# Reviewing a minibinder against Staphylococcus Cys-tRNA(Pro)/Cys-tRNA(Cys) deacylase

The starting design was a 94-residue minibinder, modelled against the Staphylococcus Cys-tRNA(Pro)/Cys-tRNA(Cys) deacylase. Its third strand paired with a target strand, while its second strand and its second and fourth helices met the surrounding surface.

Target sequence: MAKKTNAMRLLDKHNVGYDIRTFEISDAHVEGAVVATKIGVSPDQVFKTLVLESADRDHFVCVIPVSAQLDLKSAAQQFHQKKLQLMPIDDLNRVTGYVRGGCSPLGMKTPLPTIIDCSALSQETIYISAGKRGVQMGVDSKTLISIGNARCAHIIK

Starting binder: DKIRDEIAKIIKELFGPYVPKITQEGNHVYFIDEDGNIYIIRLETLVLYFPDEKGLEELRKKIEEFLKENPNPSLDDIQKFFAKIMKEQEEKQQ

Predicted structure:
Amino acid sequence: MAKKTNAMRLLDKHNVGYDIRTFEISDAHVEGAVVATKIGVSPDQVFKTLVLESADRDHFVCVIPVSAQLDLKSAAQQFHQKKLQLMPIDDLNRVTGYVRGGCSPLGMKTPLPTIIDCSALSQETIYISAGKRGVQMGVDSKTLISIGNARCAHIIK
Amino acid sequence: DKIRDEIAKIIKELFGPYVPKITQEGNHVYFIDEDGNIYIIRLETLVLYFPDEKGLEELRKKIEEFLKENPNPSLDDIQKFFAKIMKEQEEKQQ
């Protein structure tokens, strides 16, 4: 059995079940819609984690469907920030403890303010990174929002 | 289940006058604001931190104090409140 990630450990701590799905990884970045196909679920169930940065270098987490585009203005409004932009990818490990293609909204080394797009509630189960490249976890959507200490809002175009 | 049900009752009773809509579905309580934004608290998670009658009394007191200091709380305020009190409970158990 592979070593459990911080995301898995968090769910285990709260006695929450999760559905592990794996797919082959390569040097090339795999698009989110391709991930959905590879793990055999609807793209509407697969969510990507984006980390945003303010001018003051504060960080904020957005979780949106892989097929959607983040509305940066809506996200900034929801976090009460004048302006937000995607954090430079080179800072991802330092800020979250995760790597590109393996960033989970659960179990980051420092808790960050998190918004999950409301479309998550249209799905009973959603799939997010388990915190390791090529590994997705399916989690009850309502449970994910609570355990992730997140709010739901509309943040996609 | 008795402690879980009492937690749900406390939350709905105390937050009800301060939040546009509060509903419960099974193990989850939903806080819904005027814009349709949603915060969800999992009751079994709260049971881990407030597992007995003494815990229920502490939870009620903490919510009452929060609402006194925050008479028009946003969902962000509520989320931060629950995160804070759960962290405080963990520190007491060390």
């Amino acid at each position: 059995m592979a070593k459990k990630t911080n995301a898995m450990r968090l769910l285990d701590k709260h006695n929450v079940g999760y559905d592990i799905r794996t797919f082959e990884i390569s040097d090339a970045h795999v698009e989110g819609a391709v991930v959905a196909t590879k793990i055999g679920v609807s793209p509407d169930q697969v969510f990507k984690t984006l980390v945003l940065e303010s001018a003051d270098r504060d960080h904020f987490v957005c979780v949106i469907p892989v097929s959607a585009q983040l509305d940066l203005k809506s996200a900034a409004q929801q976090f009460h920030q004048k302006k937000l932009q995607l954090m430079p990818i080179d800072d991802l490990n330092r800020v979250t403890g995760y790597v590109r293609g393996g960033c989970s909204p659960l179990g980051m080394k420092t808790p960050l303010p998190t918004i999950i797009d409301c479309s998550a509630l249209s799905q009973e189960t959603i799939y997010i990174s388990a915190g390791k490249r090529g590994v997705q976890m399916g989690v009850d959507s309502k449970t994910l929002i609570s355990i992730g200490n997140a709010r739901c809002a509309h943040i996609i175009k | 289940d008795k402690i879980r049900d009492e937690i749900a009752k406390i939350i709905k009773e105390l937050f009800g006058p301060y939040v546009p809509k509060i509903t419960q579905e099974g193990n989850h309580v939903y806080f819904i604001d005027e814009d349709g934004n949603i915060y969800i608290i999992r009751l079994e998670t709260l049971v881990l931190y407030f597992p007995d009658e003494k815990g229920l009394e502490e939870l009620r007191k903490k919510i009452e104090e929060f609402l006194k200091e925050n008479p028009n709380p946003s969902l962000d305020d509520i989320q931060k409140f629950f995160a804070k009190i759960m962290k405080e409970q963990e520190e007491k158990q060390q």

At the centre, binder I38 made a backbone hydrogen bond with target C152, and the backbones of binder I40 and R42 bonded to target S146. Binder H28, Y30 and I40 lay against target K142, and binder T45 and L48 against target H14. From the fourth helix, binder D76, Q79 and E90 reached target R151, N149 and K13, respectively.

Nothing was measured in a lab: the structures were predicted, and each effect was judged by a computed score for the interface.

## 1. E90D

Binder E90, in the fourth helix, formed a salt bridge with target K13. Shortening it to aspartate left computed binding about level. D90 kept the bridge, suggesting that either acid could reach the lysine. The replacement was not carried forward.

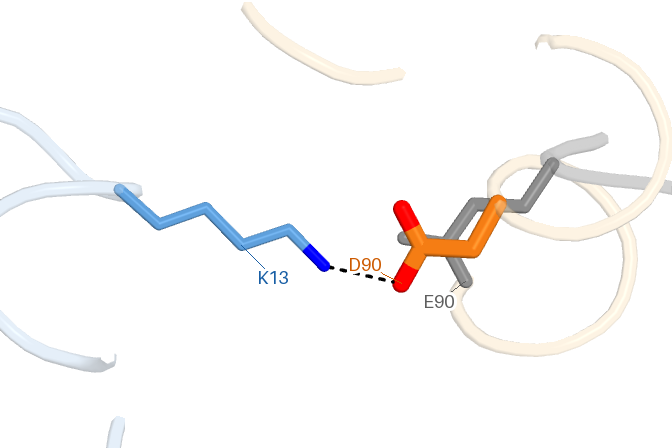
E90D beside target K13, with the old side chain in gray, the new one in orange and the target in blue. Throughout, dashed lines are the polar contacts of just the one model drawn; the text follows the consensus of the predictions, so the two can differ.

## 2. G36M

Methionine replaced binder G36, a third-strand residue with no consistent target contact. The design ranked about the same as the start, which stayed in place. M36 only grazed target C118, probably too lightly to matter.

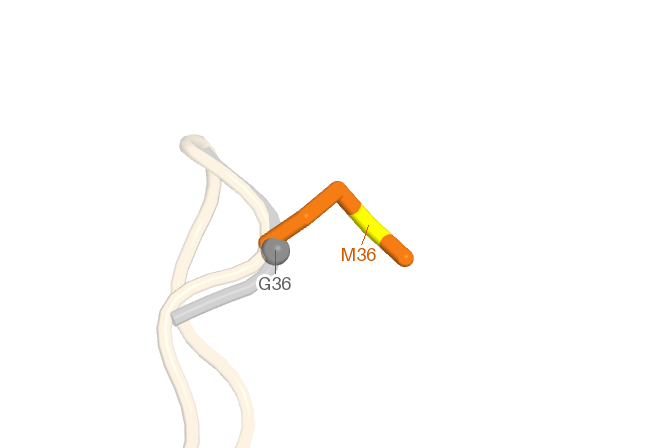
G36M, with no target residue near enough to be drawn.

## 3. H28F

On the second strand, binder H28 rested on target K142 and hydrogen-bonded to target T143. With phenylalanine there, predicted affinity was far higher, and this became the best design so far. F28 gave up the hydrogen bond and packed against both residues. A nonpolar ring probably suited the lysine's carbon chain and the threonine's methyl group.

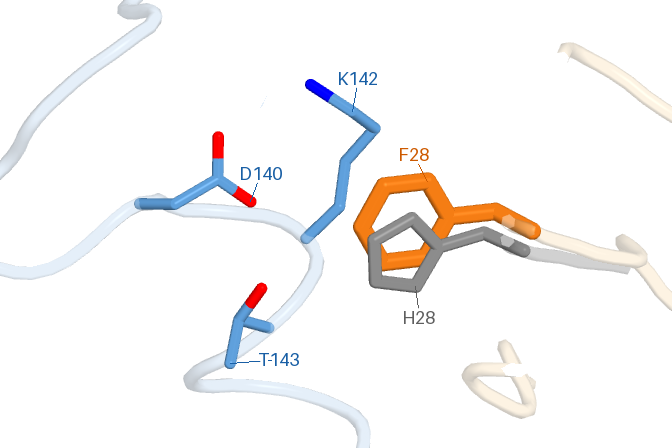
H28F with target D140, K142 and T143.

## 4. I38E

Binder I38, whose backbone paired the third strand with target C152, was changed to glutamate. Computed binding went down sharply. The backbone bond survived, but binder I40 lost contact with target K142. Giving up a β-branched, strand-favoring residue may have unsettled this segment.

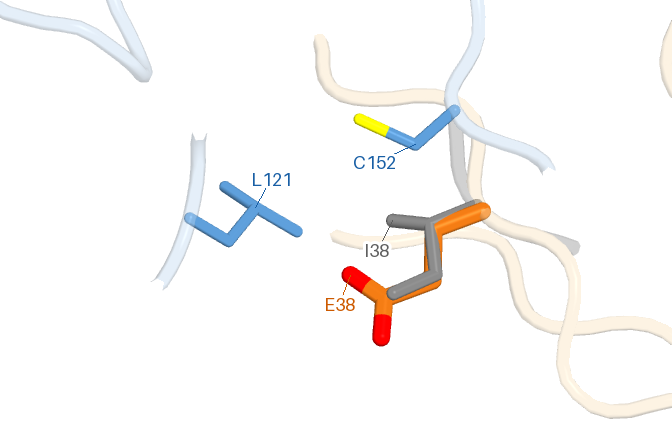
I38E with target L121 and C152.

## 5. I41H

Histidine replaced binder I41, a third-strand residue that just brushed target S146. This design outperformed the H28F design in silico and became the best design so far. H41 touched target S146 just as lightly. Elsewhere, binder A83 gained contact with target N149, and binder E90 lost its salt bridge to target K13. These shifts do not clearly explain the gain.

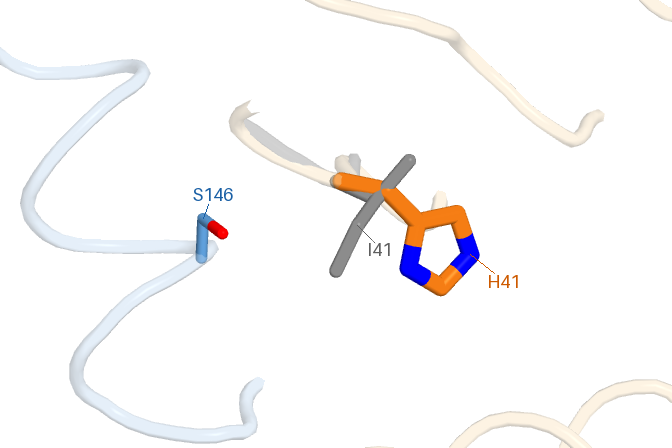
I41H with target S146.

## 6. I38M

In the best design so far, binder I38 lay against target L121 as well as pairing with target C152. A methionine replacement ranked far worse. M38 kept both contacts, but among other shifts, binder I40 gained target L121 while losing target K142 and its backbone bond to target S146. Hydrophobicity alone seemed insufficient at position 38, where isoleucine's branched shape may have held the strand in place.

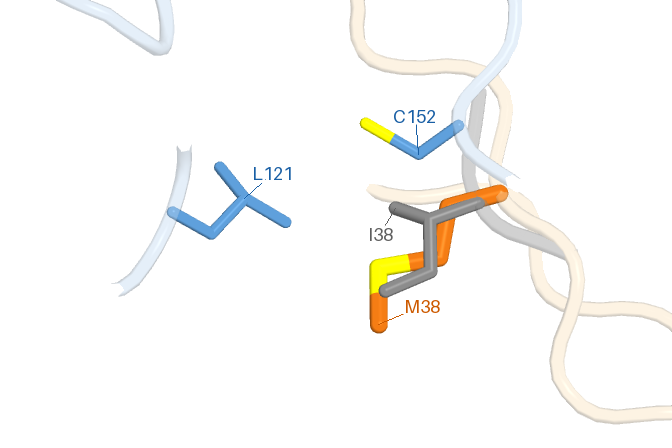
I38M with target L121 and C152.

## 7. I40K

Binder I40 sat against target K142 and I145, with its backbone bonded to target S146. When it became lysine, predicted affinity was much lower. The binder could not be placed reliably, plausibly because a charge had been introduced where a nonpolar side chain was tucked against the target helix.

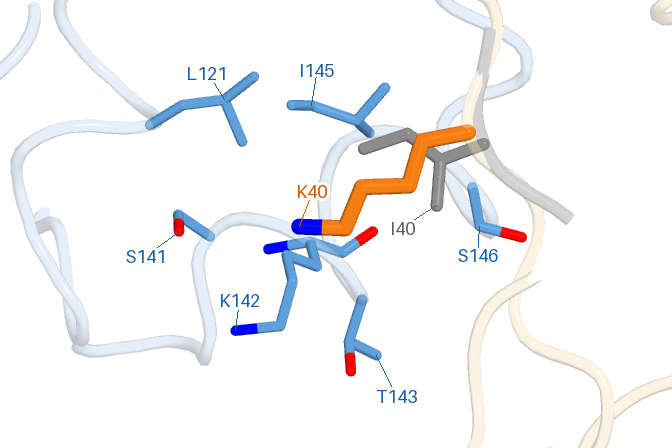
I40K laid onto the earlier design's pose, with target residues including K142, I145 and S146.

## 8. F28I

Isoleucine took the place of binder F28, which covered target K142 and T143. The result was far inferior by the score, and no dependable binding pose emerged. A branched aliphatic group probably could not reproduce the broad, flat face of the ring.

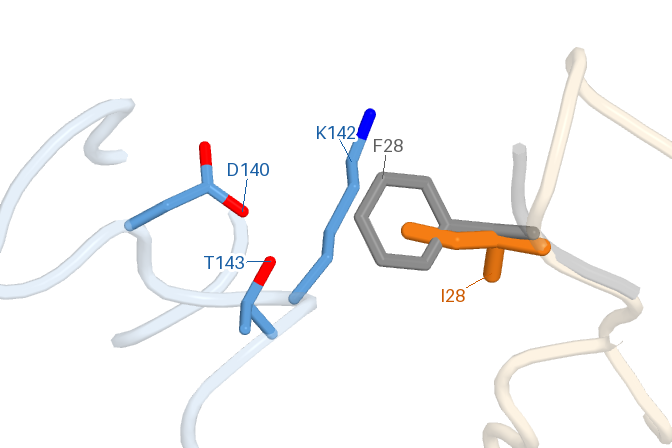
F28I with target D140, K142 and T143.

## 9. F28Y

Tyrosine added a hydroxyl to the same binder ring over target K142 and T143. The design underperformed in silico, so F28 stayed. Y28 still lay on target K142 and hydrogen-bonded to target D140 and T143, while binder N37 lost a hydrogen bond to target Q78. The new bonds may not have repaid the cost of stripping water from the hydroxyl.

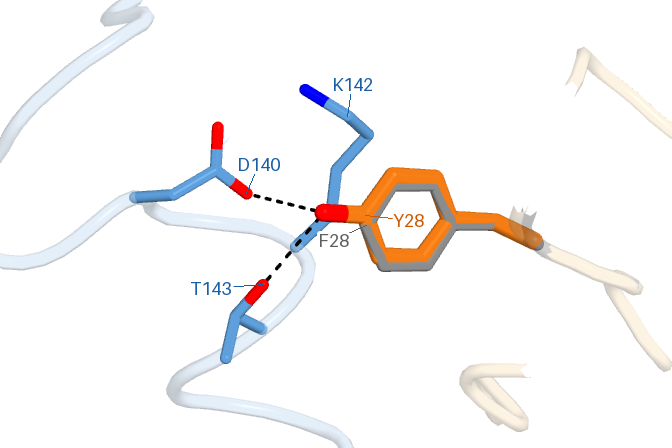
F28Y with target D140, K142 and T143.

## 10. Y49S

Binder Y49, in the second helix, leaned on target H14 and hydrogen-bonded to it. With serine in its place, computed binding went up, and Y49S joined H28F and I41H in the best design so far. S49 made no lasting target contact, but binder E90 now touched target L10, and binder Q93 touched target K13. Removing the bulky ring may have let the fourth helix settle closer.

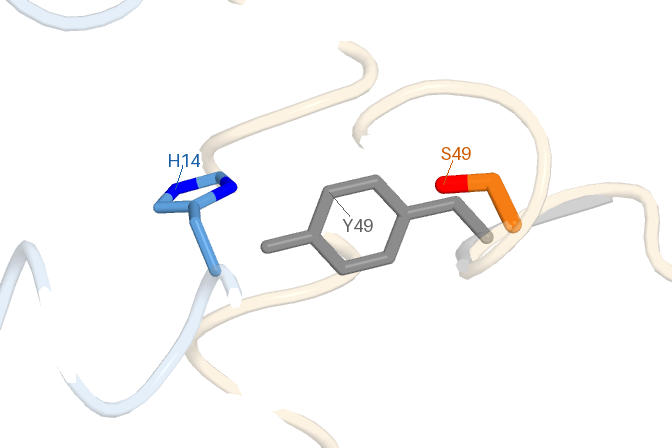
Y49S with target H14.

## 11. A83K

Lysine replaced binder A83, a small fourth-helix residue resting on target N149. The design ranked much worse. K83 added a hydrogen bond to that asparagine, but binder I40 and R42 lost their backbone bonds to target S146, and R42 also lost its bond to the target H14 backbone. The longer side chain may have levered the third strand out of position.

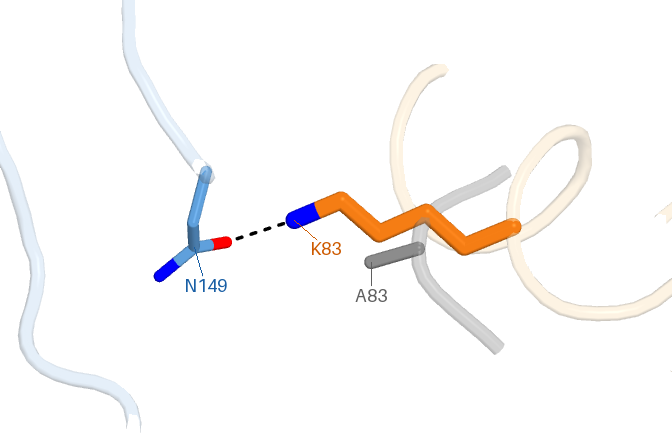
A83K with target N149.

## 12. M86Y

Binder M86, also in the fourth helix, touched target H14 and I147. Predicted affinity was lower with tyrosine there. Y86 stayed on target H14 but traded the target I147 contact for a hydrogen bond to target S146, which lost its bond to the binder I40 backbone. The rigid, polar-tipped ring probably fitted less well than flexible methionine.

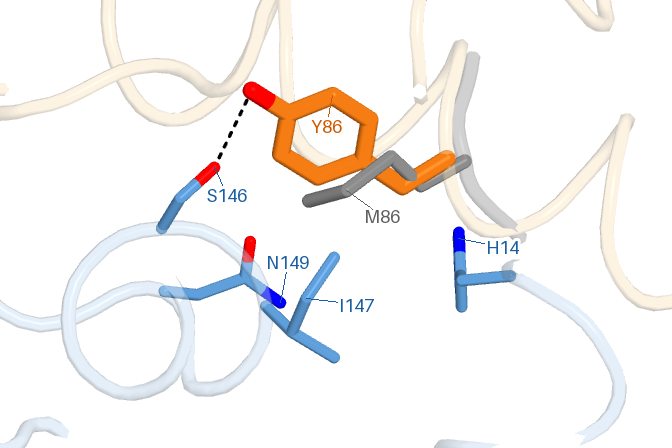
M86Y with target H14, S146, I147 and N149.

## 13. R42H

From the third strand, binder R42 bonded to the target H14 backbone, lay along target T143 and used its own backbone to bond to target S146. Replacing it with histidine sent computed binding far down. The pose became uncertain, perhaps because histidine lacked the reach to span these parts of the target.

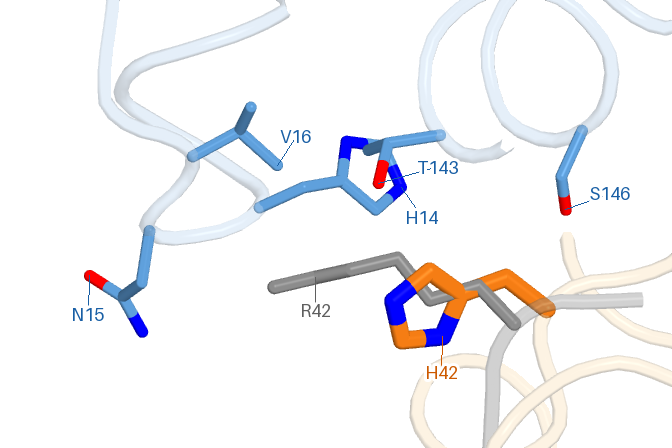
R42H with target H14, N15, V16, T143 and S146.

## 14. R42G

Glycine removed the binder R42 side chain that linked target H14 and T143. This design underperformed by a wide margin in silico and had no trustworthy pose. Both the missing side chain and a more flexible strand could have contributed.

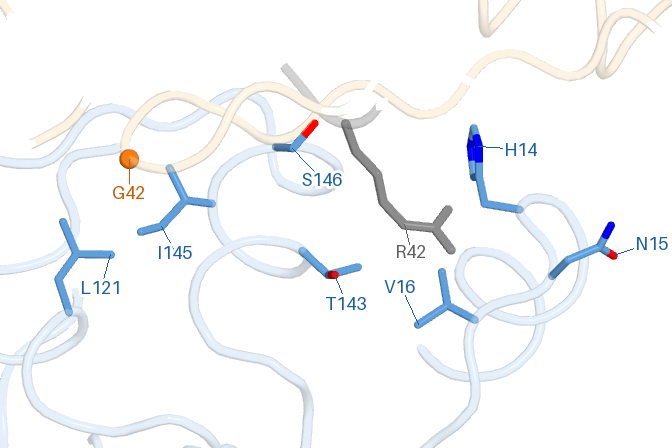
R42G laid onto the earlier design's pose, with target residues including H14, T143 and S146.

## 15. H41K

Binder H41, in only glancing contact with target S146, became lysine. Predicted affinity was far lower. K41 skimmed target S146 and N149. Binder Y39 and Q79 gained hydrogen bonds, while binder T45, Q79 and A83 lost contacts with target I147, A150 and N149, respectively. Position 41 may act by influencing how its neighbors sit, since its own contacts explain little.

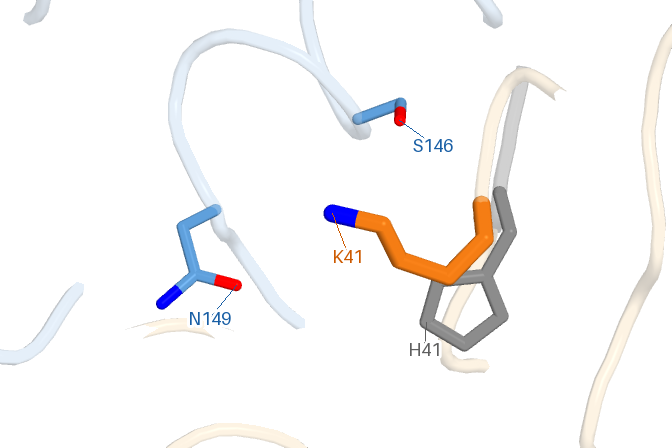
H41K with target S146 and N149.

## 16. M86I

Isoleucine replaced binder M86 where it met target H14 and I147. By the score, the design was greatly inferior. I86 reached only target H14, and binder Q93 stopped packing against target K13. Both replacements at position 86 lost target I147, suggesting that methionine's long, unbranched chain helped it touch both residues.

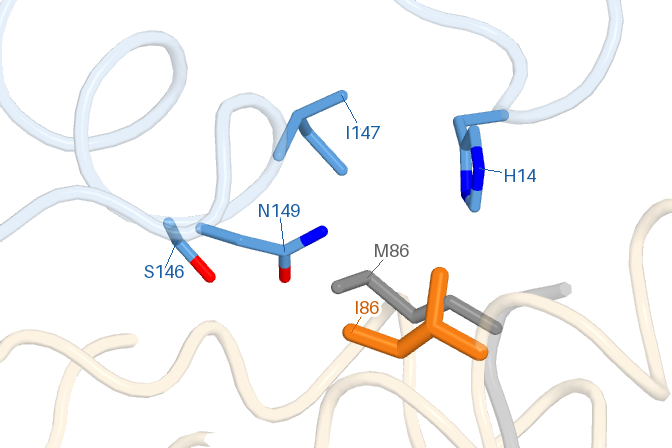
M86I with target H14, S146, I147 and N149.

## 17. N37L

Binder N37, on the third strand, lightly touched target Q78, R151, C152 and A153. With leucine there, the design ranked far worse and could not be positioned with confidence. Such faint contacts do not explain so large a loss, though this partly polar spot may disfavor a bulkier hydrophobic group.

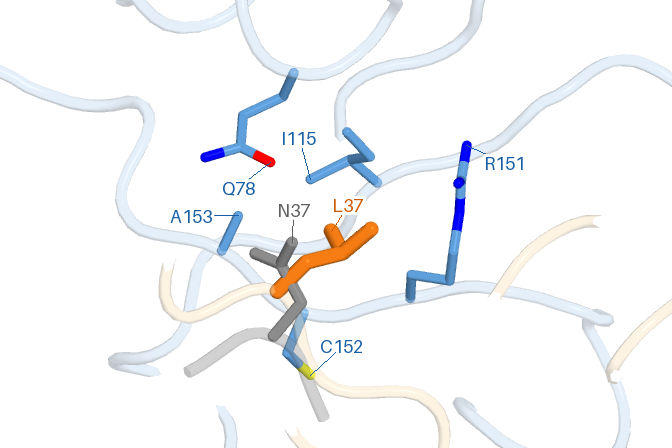
N37L with target Q78, I115, R151, C152 and A153.

## 18. I38E

Glutamate was tried again at binder I38, still paired with target C152, now in a design that also carried I41H and Y49S. Computed binding again fell steeply, this time without a reliable pose. The repeat supported the inference that this strand position favors a branched, nonpolar residue.

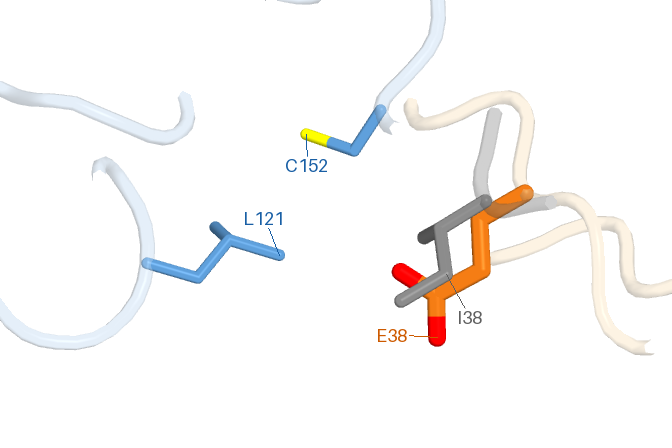
I38E laid onto the earlier design's pose, with target L121 and C152.

## The final design and what the target favors

The best design overall was design 10, carrying H28F, I41H and Y49S. It ranked far better than the start, and its interface was predicted with confidence.

Final binder: DKIRDEIAKIIKELFGPYVPKITQEGNFVYFIDEDGNIYIHRLETLVLSFPDEKGLEELRKKIEEFLKENPNPSLDDIQKFFAKIMKEQEEKQQ

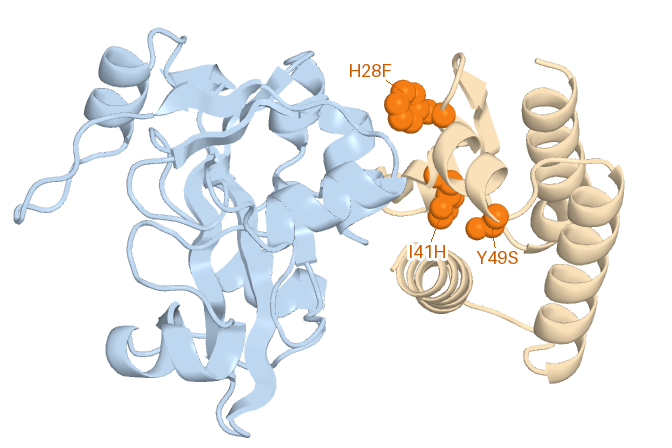
The final complex, with the target in pale blue, the binder in pale orange and the side chains that differ from the start as orange spheres.

The predictions favor a binder strand whose backbone bonds to target C152 and S146. On that strand they prefer asparagine at 37, isoleucine at 38, isoleucine at 40 against target K142 and I145, and arginine at 42 reaching the target H14 backbone. Histidine ranked best of the residues tried at binder position 41, for unclear reasons.

Around the strand, they favor a nonpolar aromatic ring at binder position 28 over target K142 and T143, a small residue at 83 against target N149, and methionine at 86 spanning target H14 and I147. Serine was preferred to tyrosine at binder position 49, while the single replacements at 36 and 90 made little difference.

The predictions argue against the charged replacements tried at binder positions 38, 40, 41 and 83, and against shortening binder R42. They also caution against adding hydrogen bonds for their own sake: binder Y28, K83 and Y86 each made new ones, and each lowered predicted affinity.